# Antibody mutations against the CdiA-CT RNase A domain

A proline stands out at this site on the RNase A domain of CdiA-CT, a bacterial toxin from Enterobacterales. It lies in a loop, flanked by an aspartate and a leucine, and both chains of the starting antibody Fv rest against it.

Target sequence: MKIWGHAIRGHVGKINAQLLARFEADPKIRASSTFTDMKTADWAIGNGVAANQDKISAFMAGSDTRIILNYESSTNIGRVIYKGQTKSIDSNKVVIVIDKDPLMPNGYRIQTAYPR

Starting Fv: VH: EVQLQESGPSLVKPSQTLSLTCSVTGDSVSSGVWSWIRKFPGNKLEYMGYIFPKGGPIYHPSLKSRISITRDTSKNQYYLQLNSVTTEDTATYYCARLDKGYWGQGTSVTVSS VL: DIVLTQSPATLSVTPGDSVSLSCRASQSLNDYLHWYQQKSHESPRLLIKYVSESLSGIPSRFSGSGSGTDFTLSINSVETEDFGMYFCQQSQDLPLTFGGGTKLEIK

The predicted pose of the binder on its target:
Amino acid sequence: MKIWGHAIRGHVGKINAQLLARFEADPKIRASSTFTDMKTADWAIGNGVAANQDKISAFMAGSDTRIILNYESSTNIGRVIYKGQTKSIDSNKVVIVIDKDPLMPNGYRIQTAYPR
Amino acid sequence: EVQLQESGPSLVKPSQTLSLTCSVTGDSVSSGVWSWIRKFPGNKLEYMGYIFPKGGPIYHPSLKSRISITRDTSKNQYYLQLNSVTTEDTATYYCARLDKGYWGQGTSVTVSS
Amino acid sequence: DIVLTQSPATLSVTPGDSVSLSCRASQSLNDYLHWYQQKSHESPRLLIKYVSESLSGIPSRFSGSGSGTDFTLSINSVETEDFGMYFCQQSQDLPLTFGGGTKLEIK
Repeated sequence: MKIWGHAIRGHVGKINAQLLARFEADPKIRASSTFTDMKTADWAIGNGVAANQDKISAFMAGSDTRIILNYESSTNIGRVIYKGQTKSIDSNKVVIVIDKDPLMPNGYRIQTAYPR
Repeated sequence: EVQLQESGPSLVKPSQTLSLTCSVTGDSVSSGVWSWIRKFPGNKLEYMGYIFPKGGPIYHPSLKSRISITRDTSKNQYYLQLNSVTTEDTATYYCARLDKGYWGQGTSVTVSS
Repeated sequence: DIVLTQSPATLSVTPGDSVSLSCRASQSLNDYLHWYQQKSHESPRLLIKYVSESLSGIPSRFSGSGSGTDFTLSINSVETEDFGMYFCQQSQDLPLTFGGGTKLEIK
């Protein structure tokens, strides 16, 4: 399992009922989303990190402790339900949140990732 | 075999600057994340900050105005500088590579008139 | 800052006893909770990272469990070399914080 598996399991392989339940658990969120499965999540996050290496390098050189990255895949990688709606929409867009972490060999971790 | 060794003064006067060195053998300070931690009397541990391979350091917010962590890759050393010390800075200071669990033996620093 | 509250502060046991040390967090840590042992006049020693992952060379009598805000370090059949301080530490949020420790001492 990729090191981020623990961080993203709430966004992997979820059914619509589970996505809708998140709005009740956290009334502040405006969207609830899921990757299709863990294999798709690993692929999408890996590609997103690779595509954003320059931003990650600049981030690691600076003093910010969090960066939010975007990646657009050529194929759909998951589904999103927006607040107030009951049907999901396919998505090819990924948000990746990276935090600096001194317990990681490279000094950062995937804090969370999700389709948008 | 990785070894970390703290060195520096054991006694510092209030308002002065505390300067400590961590000498590293068996690993390179140019890679990985290198930390400073201190232990106060009474067994209270405080994470002071750390420095990244290619980036600047990240500091505990309460120390941000007076702490500096730097490195010298040619000497394979990294450093702690703590300005304007008070008696509340009396502690045992450790350098560490947390992801691998490597710690120095610690150095006791007393801040006293 | 995330506050870690360890209990009990002191735990007096006879070698051979099995014990559990508690760490409670002021907010969710997910899996970013680690355990250290520190014996007198020694540096801290990382025992377990990410709740339950033992480091190489750590005796199997040490194990970790828990989730969210409640975490436990268990020691099955305490050995005489196990006496000392035990600290939990979180890496969920900066600044990194430690618990106040539990002293494991001989009864």

HC and LC denote the antibody's heavy and light chains, each numbered sequentially from its first residue. All structures and all shifts in binding described here are computed, and none has been checked by experiment.

At the start, HC V33, HC Y50 and LC L96 surround that proline, target P102. CDR-H3 covers target L103 and M104, CDR-H2 reaches target M60, S63, K100 and G107, and CDR-L3 makes backbone hydrogen bonds with target R109.

## LC L94→H

LC L94→H scores far above the starting design in the prediction. The leucine in CDR-L3 packs only against target T65, whereas histidine keeps that contact and also reaches target K100. Framework residue HC Y47 comes to rest on target P102 as well. A flat, polar ring probably suits a threonine and a lysine better than a purely greasy side chain does. This mutant becomes the best design so far.

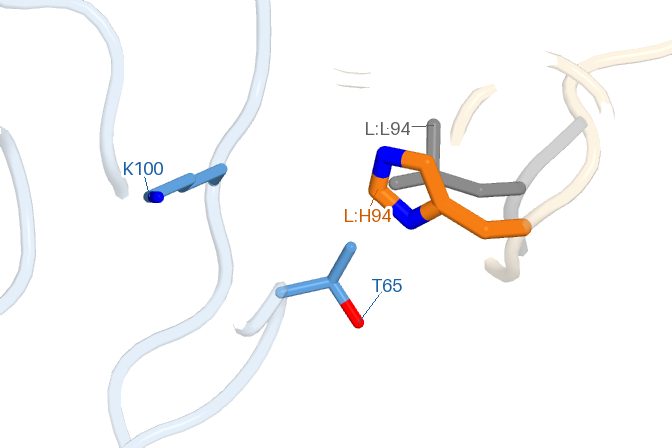
LC L94→H beside target T65 and K100, with the old side chain in gray, the new one in orange and target residues in blue. Throughout, dashed lines are the polar contacts of just the one model drawn; a bond that most other predictions lack is treated as absent in the text.

## HC I58→V + LC L96→R

HC I58→V + LC L96→R comes out behind the best design so far in the prediction. In CDR-H2, the shorter valine holds target T65 and K100 but lets go of S63. In CDR-L3, arginine trades the leucine's packing on target P102 for a hydrogen bond to the K100 backbone, and brings a positive charge close to target R109. Lost packing and repulsion may both contribute, despite a new salt bridge between LC D31 and target R9. Neither mutation is kept.

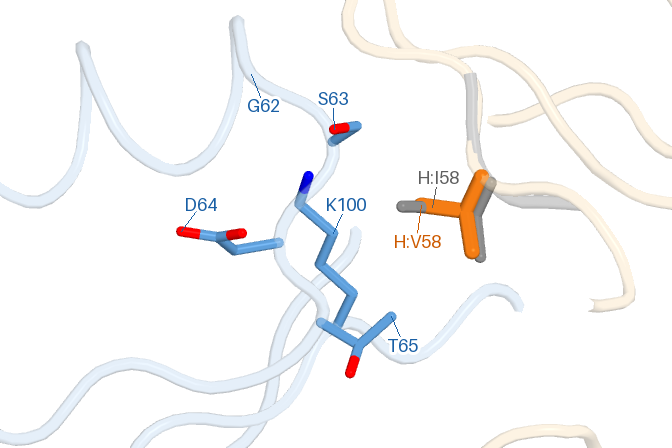
HC I58→V with target G62, S63, D64, T65 and K100.

## HC G56→S + LC Y50→W

HC G56→S + LC Y50→W is predicted to be deleterious. The CDR-H2 glycine forms a backbone-to-backbone hydrogen bond with target A61; serine instead packs on A61 and bonds to the target M60 backbone. In CDR-L2, tryptophan covers target I3 and M104 as tyrosine does, but it lacks the hydroxyl and loses the hydrogen bond to target D101. HC Y47 also leaves target P102. Either mutation could be responsible, and both are dropped.

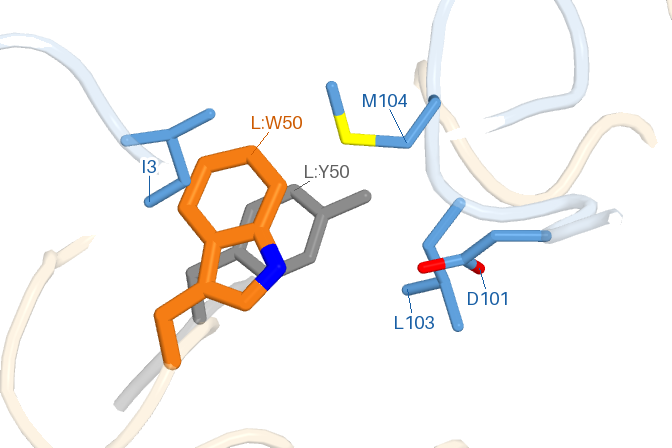
LC Y50→W with target I3, D101, L103 and M104.

## HC Y50→W + HC D99→S + LC N30→D + LC S91→A

This mutant scores below the best design so far. HC W50 still packs on target P102, and HC S99 in CDR-H3 adds target M104 to the aspartate's L103 and P105 contacts. LC D30 loses the asparagine's faint touch on target Q111, while LC A91 retains the backbone bond to target R109.

The larger changes lie elsewhere. LC Y32 gains target Q111, but the hydrogen bonds from LC Y50 to target D101 and from LC Q92 to target R109 disappear. Those losses may explain the result, though no single mutation can be blamed. All are discarded.

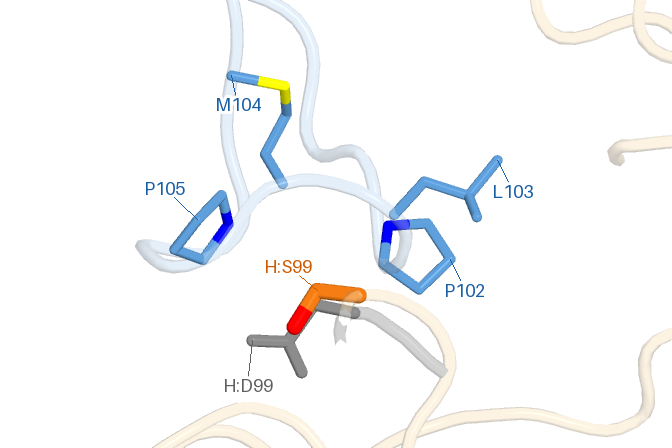
HC D99→S with target P102, L103, M104 and P105.

## LC Q92→R

On its own, LC Q92→R comes out behind in the prediction. Both residues make the same backbone hydrogen bond from CDR-L3 to target R109, so the contacts do not explain the difference. An added positive charge near that arginine is one possible cause. Glutamine stays.

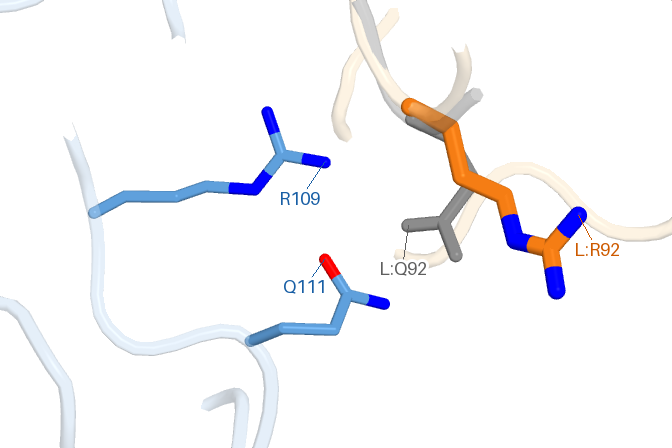
LC Q92→R with target R109 and Q111.

## HC Y50→L + HC K54→L + HC L98→I + LC Y50→N

The combination is predicted to be deleterious. HC L50 stays on target P102, HC L54 packs on target S57, M60 and A61 where lysine only grazes A61, and HC I98 sits more firmly on target P102 and L103. LC N50, however, makes no lasting contact, giving up the tyrosine's packing on target I3 and M104 and its hydrogen bond to D101. That loss plausibly outweighs the added heavy-chain packing, although it is not tested alone. The set is not kept.

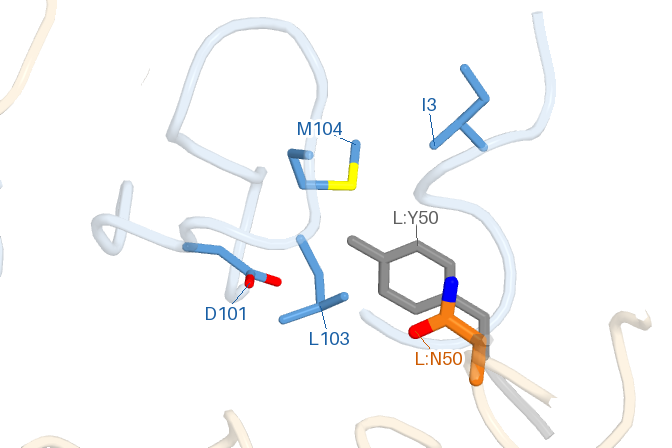
LC Y50→N with target I3, D101, L103 and M104.

## HC V33→Y + HC R97→Y

HC V33→Y + HC R97→Y scores below the best design so far. Valine in CDR-H1 touches only target P102, while tyrosine spreads over M60, P102, N106 and G107 and bonds to the N106 backbone. HC Y97 loses the arginine's marginal contact with target P105. Meanwhile HC Y47 comes off target P102 and HC F52 comes off target G107, so the large ring at HC 33 may be displacing its neighbors. Neither change is carried forward.

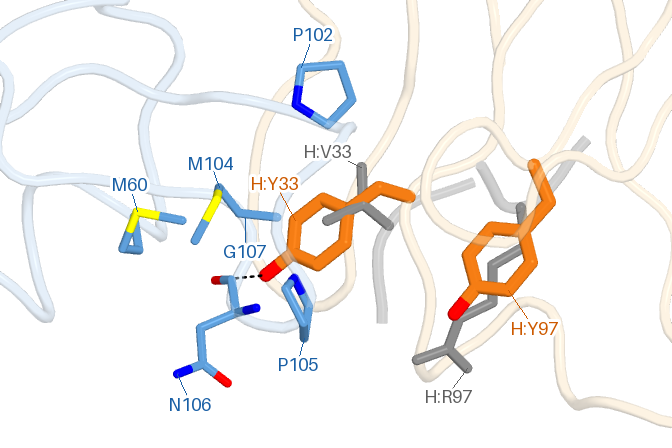
HC V33→Y + HC R97→Y with target M60, P102 and M104 through G107.

## HC G56→L

The prediction puts HC G56→L behind the best design so far. Leucine preserves the backbone bond to target A61 and adds packing on G62, and the light chain gains contacts with target A7, R9 and I110. Nothing in these contacts accounts for the decline. This part of CDR-H2 may need a backbone shape that glycine adopts more easily. Glycine remains.

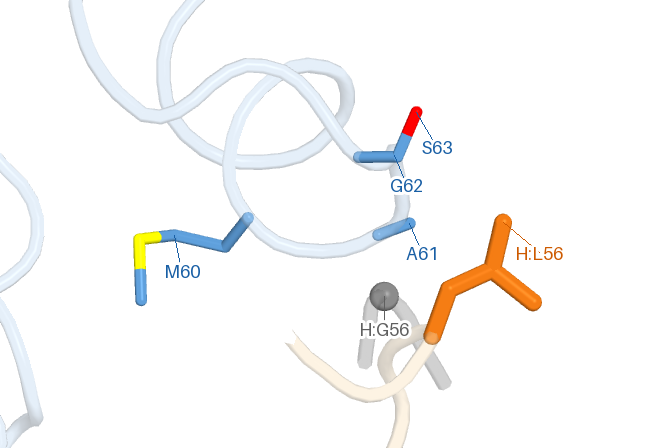
HC G56→L with target M60, A61, G62 and S63.

## HC V33→L + HC G56→M + LC N30→S + LC D31→L

This mutant is predicted to be strongly deleterious. HC M56 lies across target A61, G62 and S63 without the glycine's backbone bond. HC L33 reaches target G107 as well as P102, and, as with tyrosine there, HC Y47 and F52 lose their respective contacts with P102 and G107. In CDR-L1, LC S30 brushes target A7 instead of Q111, and LC L31 adds target I3 to the H6 contact. The enlarged heavy-chain residues are plausible causes, since each echoes an earlier setback. Nothing is retained.

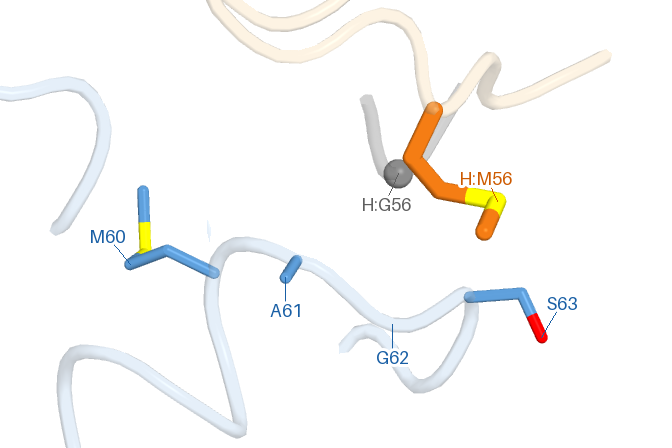
HC G56→M with target M60, A61, G62 and S63.

## HC I58→E + LC D31→Y

HC I58→E + LC D31→Y comes out behind in the prediction. Glutamate forms a salt bridge with target K100 but abandons the isoleucine's packing on S63 and T65. LC Y31 extends along the target helix, covering I3, H6 and A7 and bonding to the I3 backbone. Both replacements of HC I58 lose target S63, which suggests that the isoleucine's broad coverage matters, though neither is tested alone. The pair is dropped.

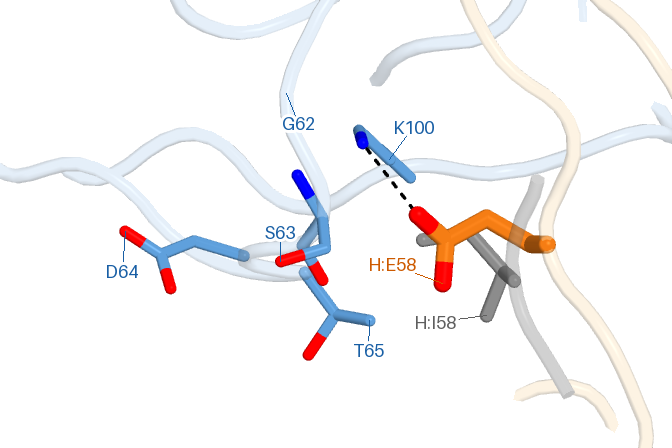
HC I58→E with target G62, S63, D64, T65 and K100.

## HC G56→S

As a single mutation, HC G56→S scores below the best design so far. Serine again replaces the backbone bond to target A61 with packing on A61 and a bond to the M60 backbone. Added contacts from HC K54 to target A61 and from HC L98 to target P102 do not compensate. Small polar and larger hydrophobic side chains both fare poorly here, which points to a preference for glycine itself, and it stays.

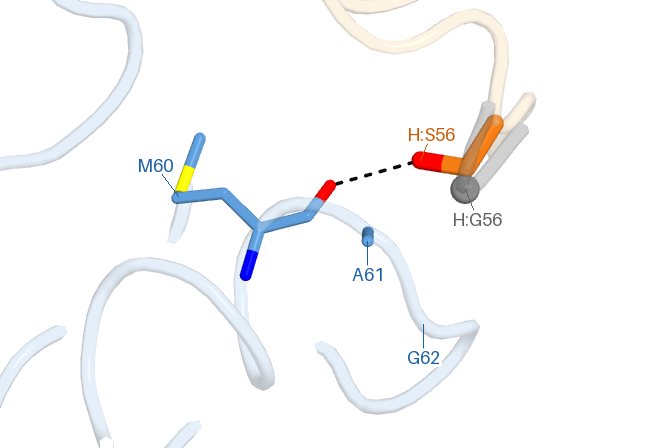
HC G56→S with target M60, A61 and G62.

## HC F52→N + LC D31→L

HC F52→N + LC D31→L is predicted to be beneficial. In CDR-H2, asparagine keeps the phenylalanine's contact with target M60 but gives up K100 and G107. HC K54 now packs on target M60 and A61, and the backbone bond of HC G56 moves from A61 to M60. Removing the ring may let the loop settle differently against the end of this helix.

LC L31 packs on target H6, as aspartate does. The same leucine appears in the strongly deleterious mutant above, so its own effect is unresolved. Both mutations enter the best design so far.

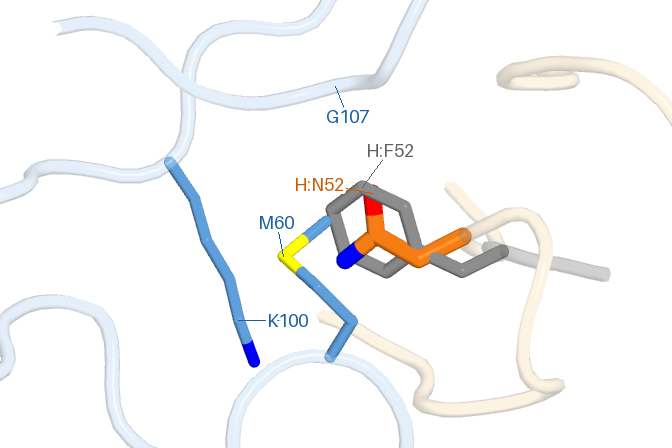
HC F52→N with target M60, K100 and G107.

## HC K54→G + HC P57→I + HC L98→N + LC L31→Q

This mutant comes out ahead of the best design so far in the prediction. HC G54 retains only slight contact with target M60 and A61. HC I57, like the proline, just skims target G62 and S63, and HC N98 packs on target L103 as leucine does. LC Q31 shifts from target H6 to I3, packing on it and bonding to its backbone, while framework LC K49 gains a bond to the target L103 backbone.

The new hydrogen bonds or a more flexible CDR-H2 could be responsible. The I3 bond is no guarantee, since LC Y31 makes it in a mutant that falls behind. The whole set is carried forward.

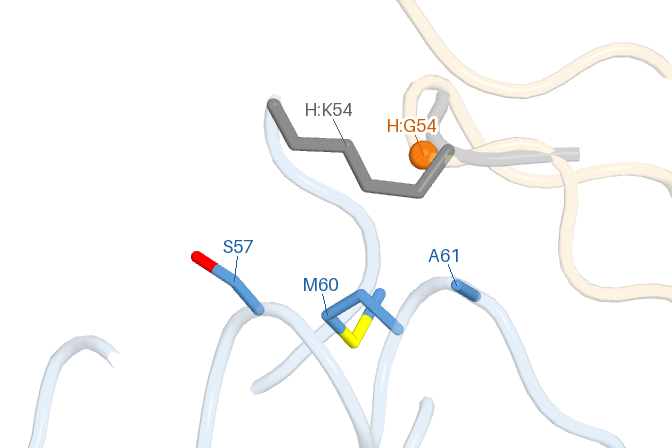
HC K54→G with target S57, M60 and A61.

## HC Y50→D + HC P53→L

HC Y50→D + HC P53→L is predicted to be neutral. Aspartate largely withdraws from target P102, while leucine packs on target N106, which the proline hardly reaches. HC N98 picks up target P102 and HC N52 bonds to the target M60 backbone, but LC Q92 loses a hydrogen bond to target Q111. Gains and losses may cancel. The pair is not adopted.

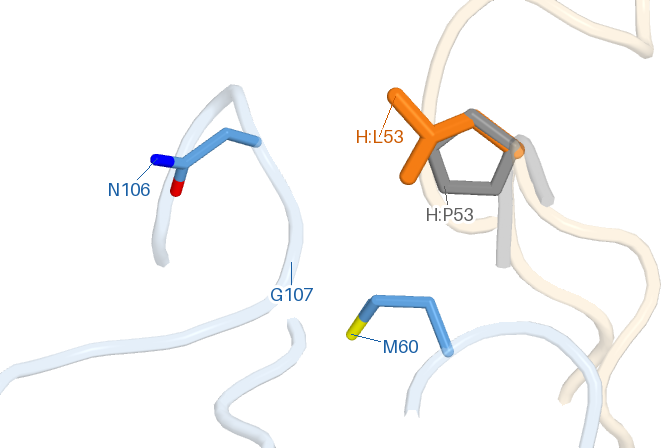
HC P53→L with target M60, N106 and G107.

## HC G55→D

HC G55→D scores about level with the best design so far. Either residue makes only glancing contact with target M60 and A61, so the added charge probably has little to interact with. The design is left unchanged.

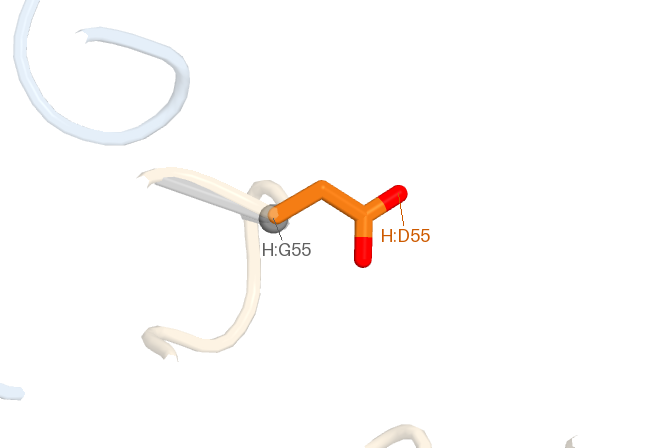
HC G55→D, with no target residue near enough to be drawn.

## The final design and what the target favors

The best design overall carries HC F52→N + HC K54→G + HC P57→I + HC L98→N + LC D31→Q + LC L94→H. It scores far above the starting Fv in the prediction, and its interface is modelled with confidence.

Final Fv: VH: EVQLQESGPSLVKPSQTLSLTCSVTGDSVSSGVWSWIRKFPGNKLEYMGYINPGGGIIYHPSLKSRISITRDTSKNQYYLQLNSVTTEDTATYYCARNDKGYWGQGTSVTVSS VL: DIVLTQSPATLSVTPGDSVSLSCRASQSLNQYLHWYQQKSHESPRLLIKYVSESLSGIPSRFSGSGSGTDFTLSINSVETEDFGMYFCQQSQDHPLTFGGGTKLEIK

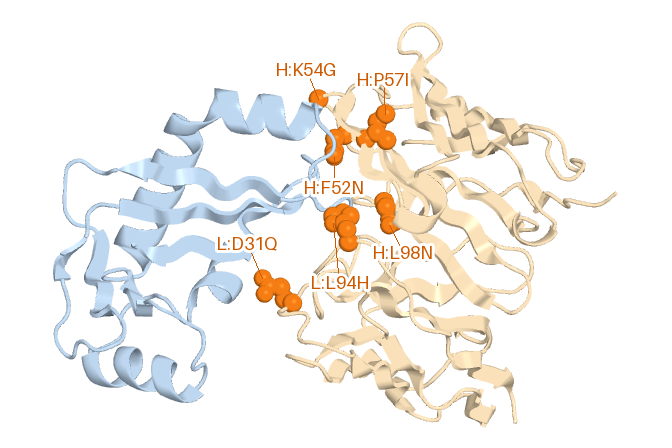
The whole final complex, with the target in pale blue, the binder in pale orange and side chains that differ from the start as orange spheres.

The predictions favor a binder that encloses the target's proline loop. HC V33, Y47 and Y50 and LC L96 supply nonpolar surface for target P102, while HC N98, HC D99 and LC H34 cover L103. LC Y50 offers both a ring for target I3, L103 and M104 and a hydroxyl suited to D101. Beside the loop, CDR-L3 holds target R109 through backbone hydrogen bonds.

The clearest preference is for histidine over leucine at LC 94, spanning target T65 and K100, with isoleucine at HC 58 covering the same patch and S63. Near target M60, the predictions favor glycine at HC 56. Smaller residues at HC 52 and 54 and glutamine at LC 31 also belong to the favored design, though their support comes only from combinations.

The predictions argue against a side chain at HC 56 and against arginine near target R109. On the weaker evidence of combined mutations, they also disfavor extra bulk at HC 33 and replacing LC Y50 or HC I58. Added contacts alone are a poor guide here, as several mutants gain them and still score lower.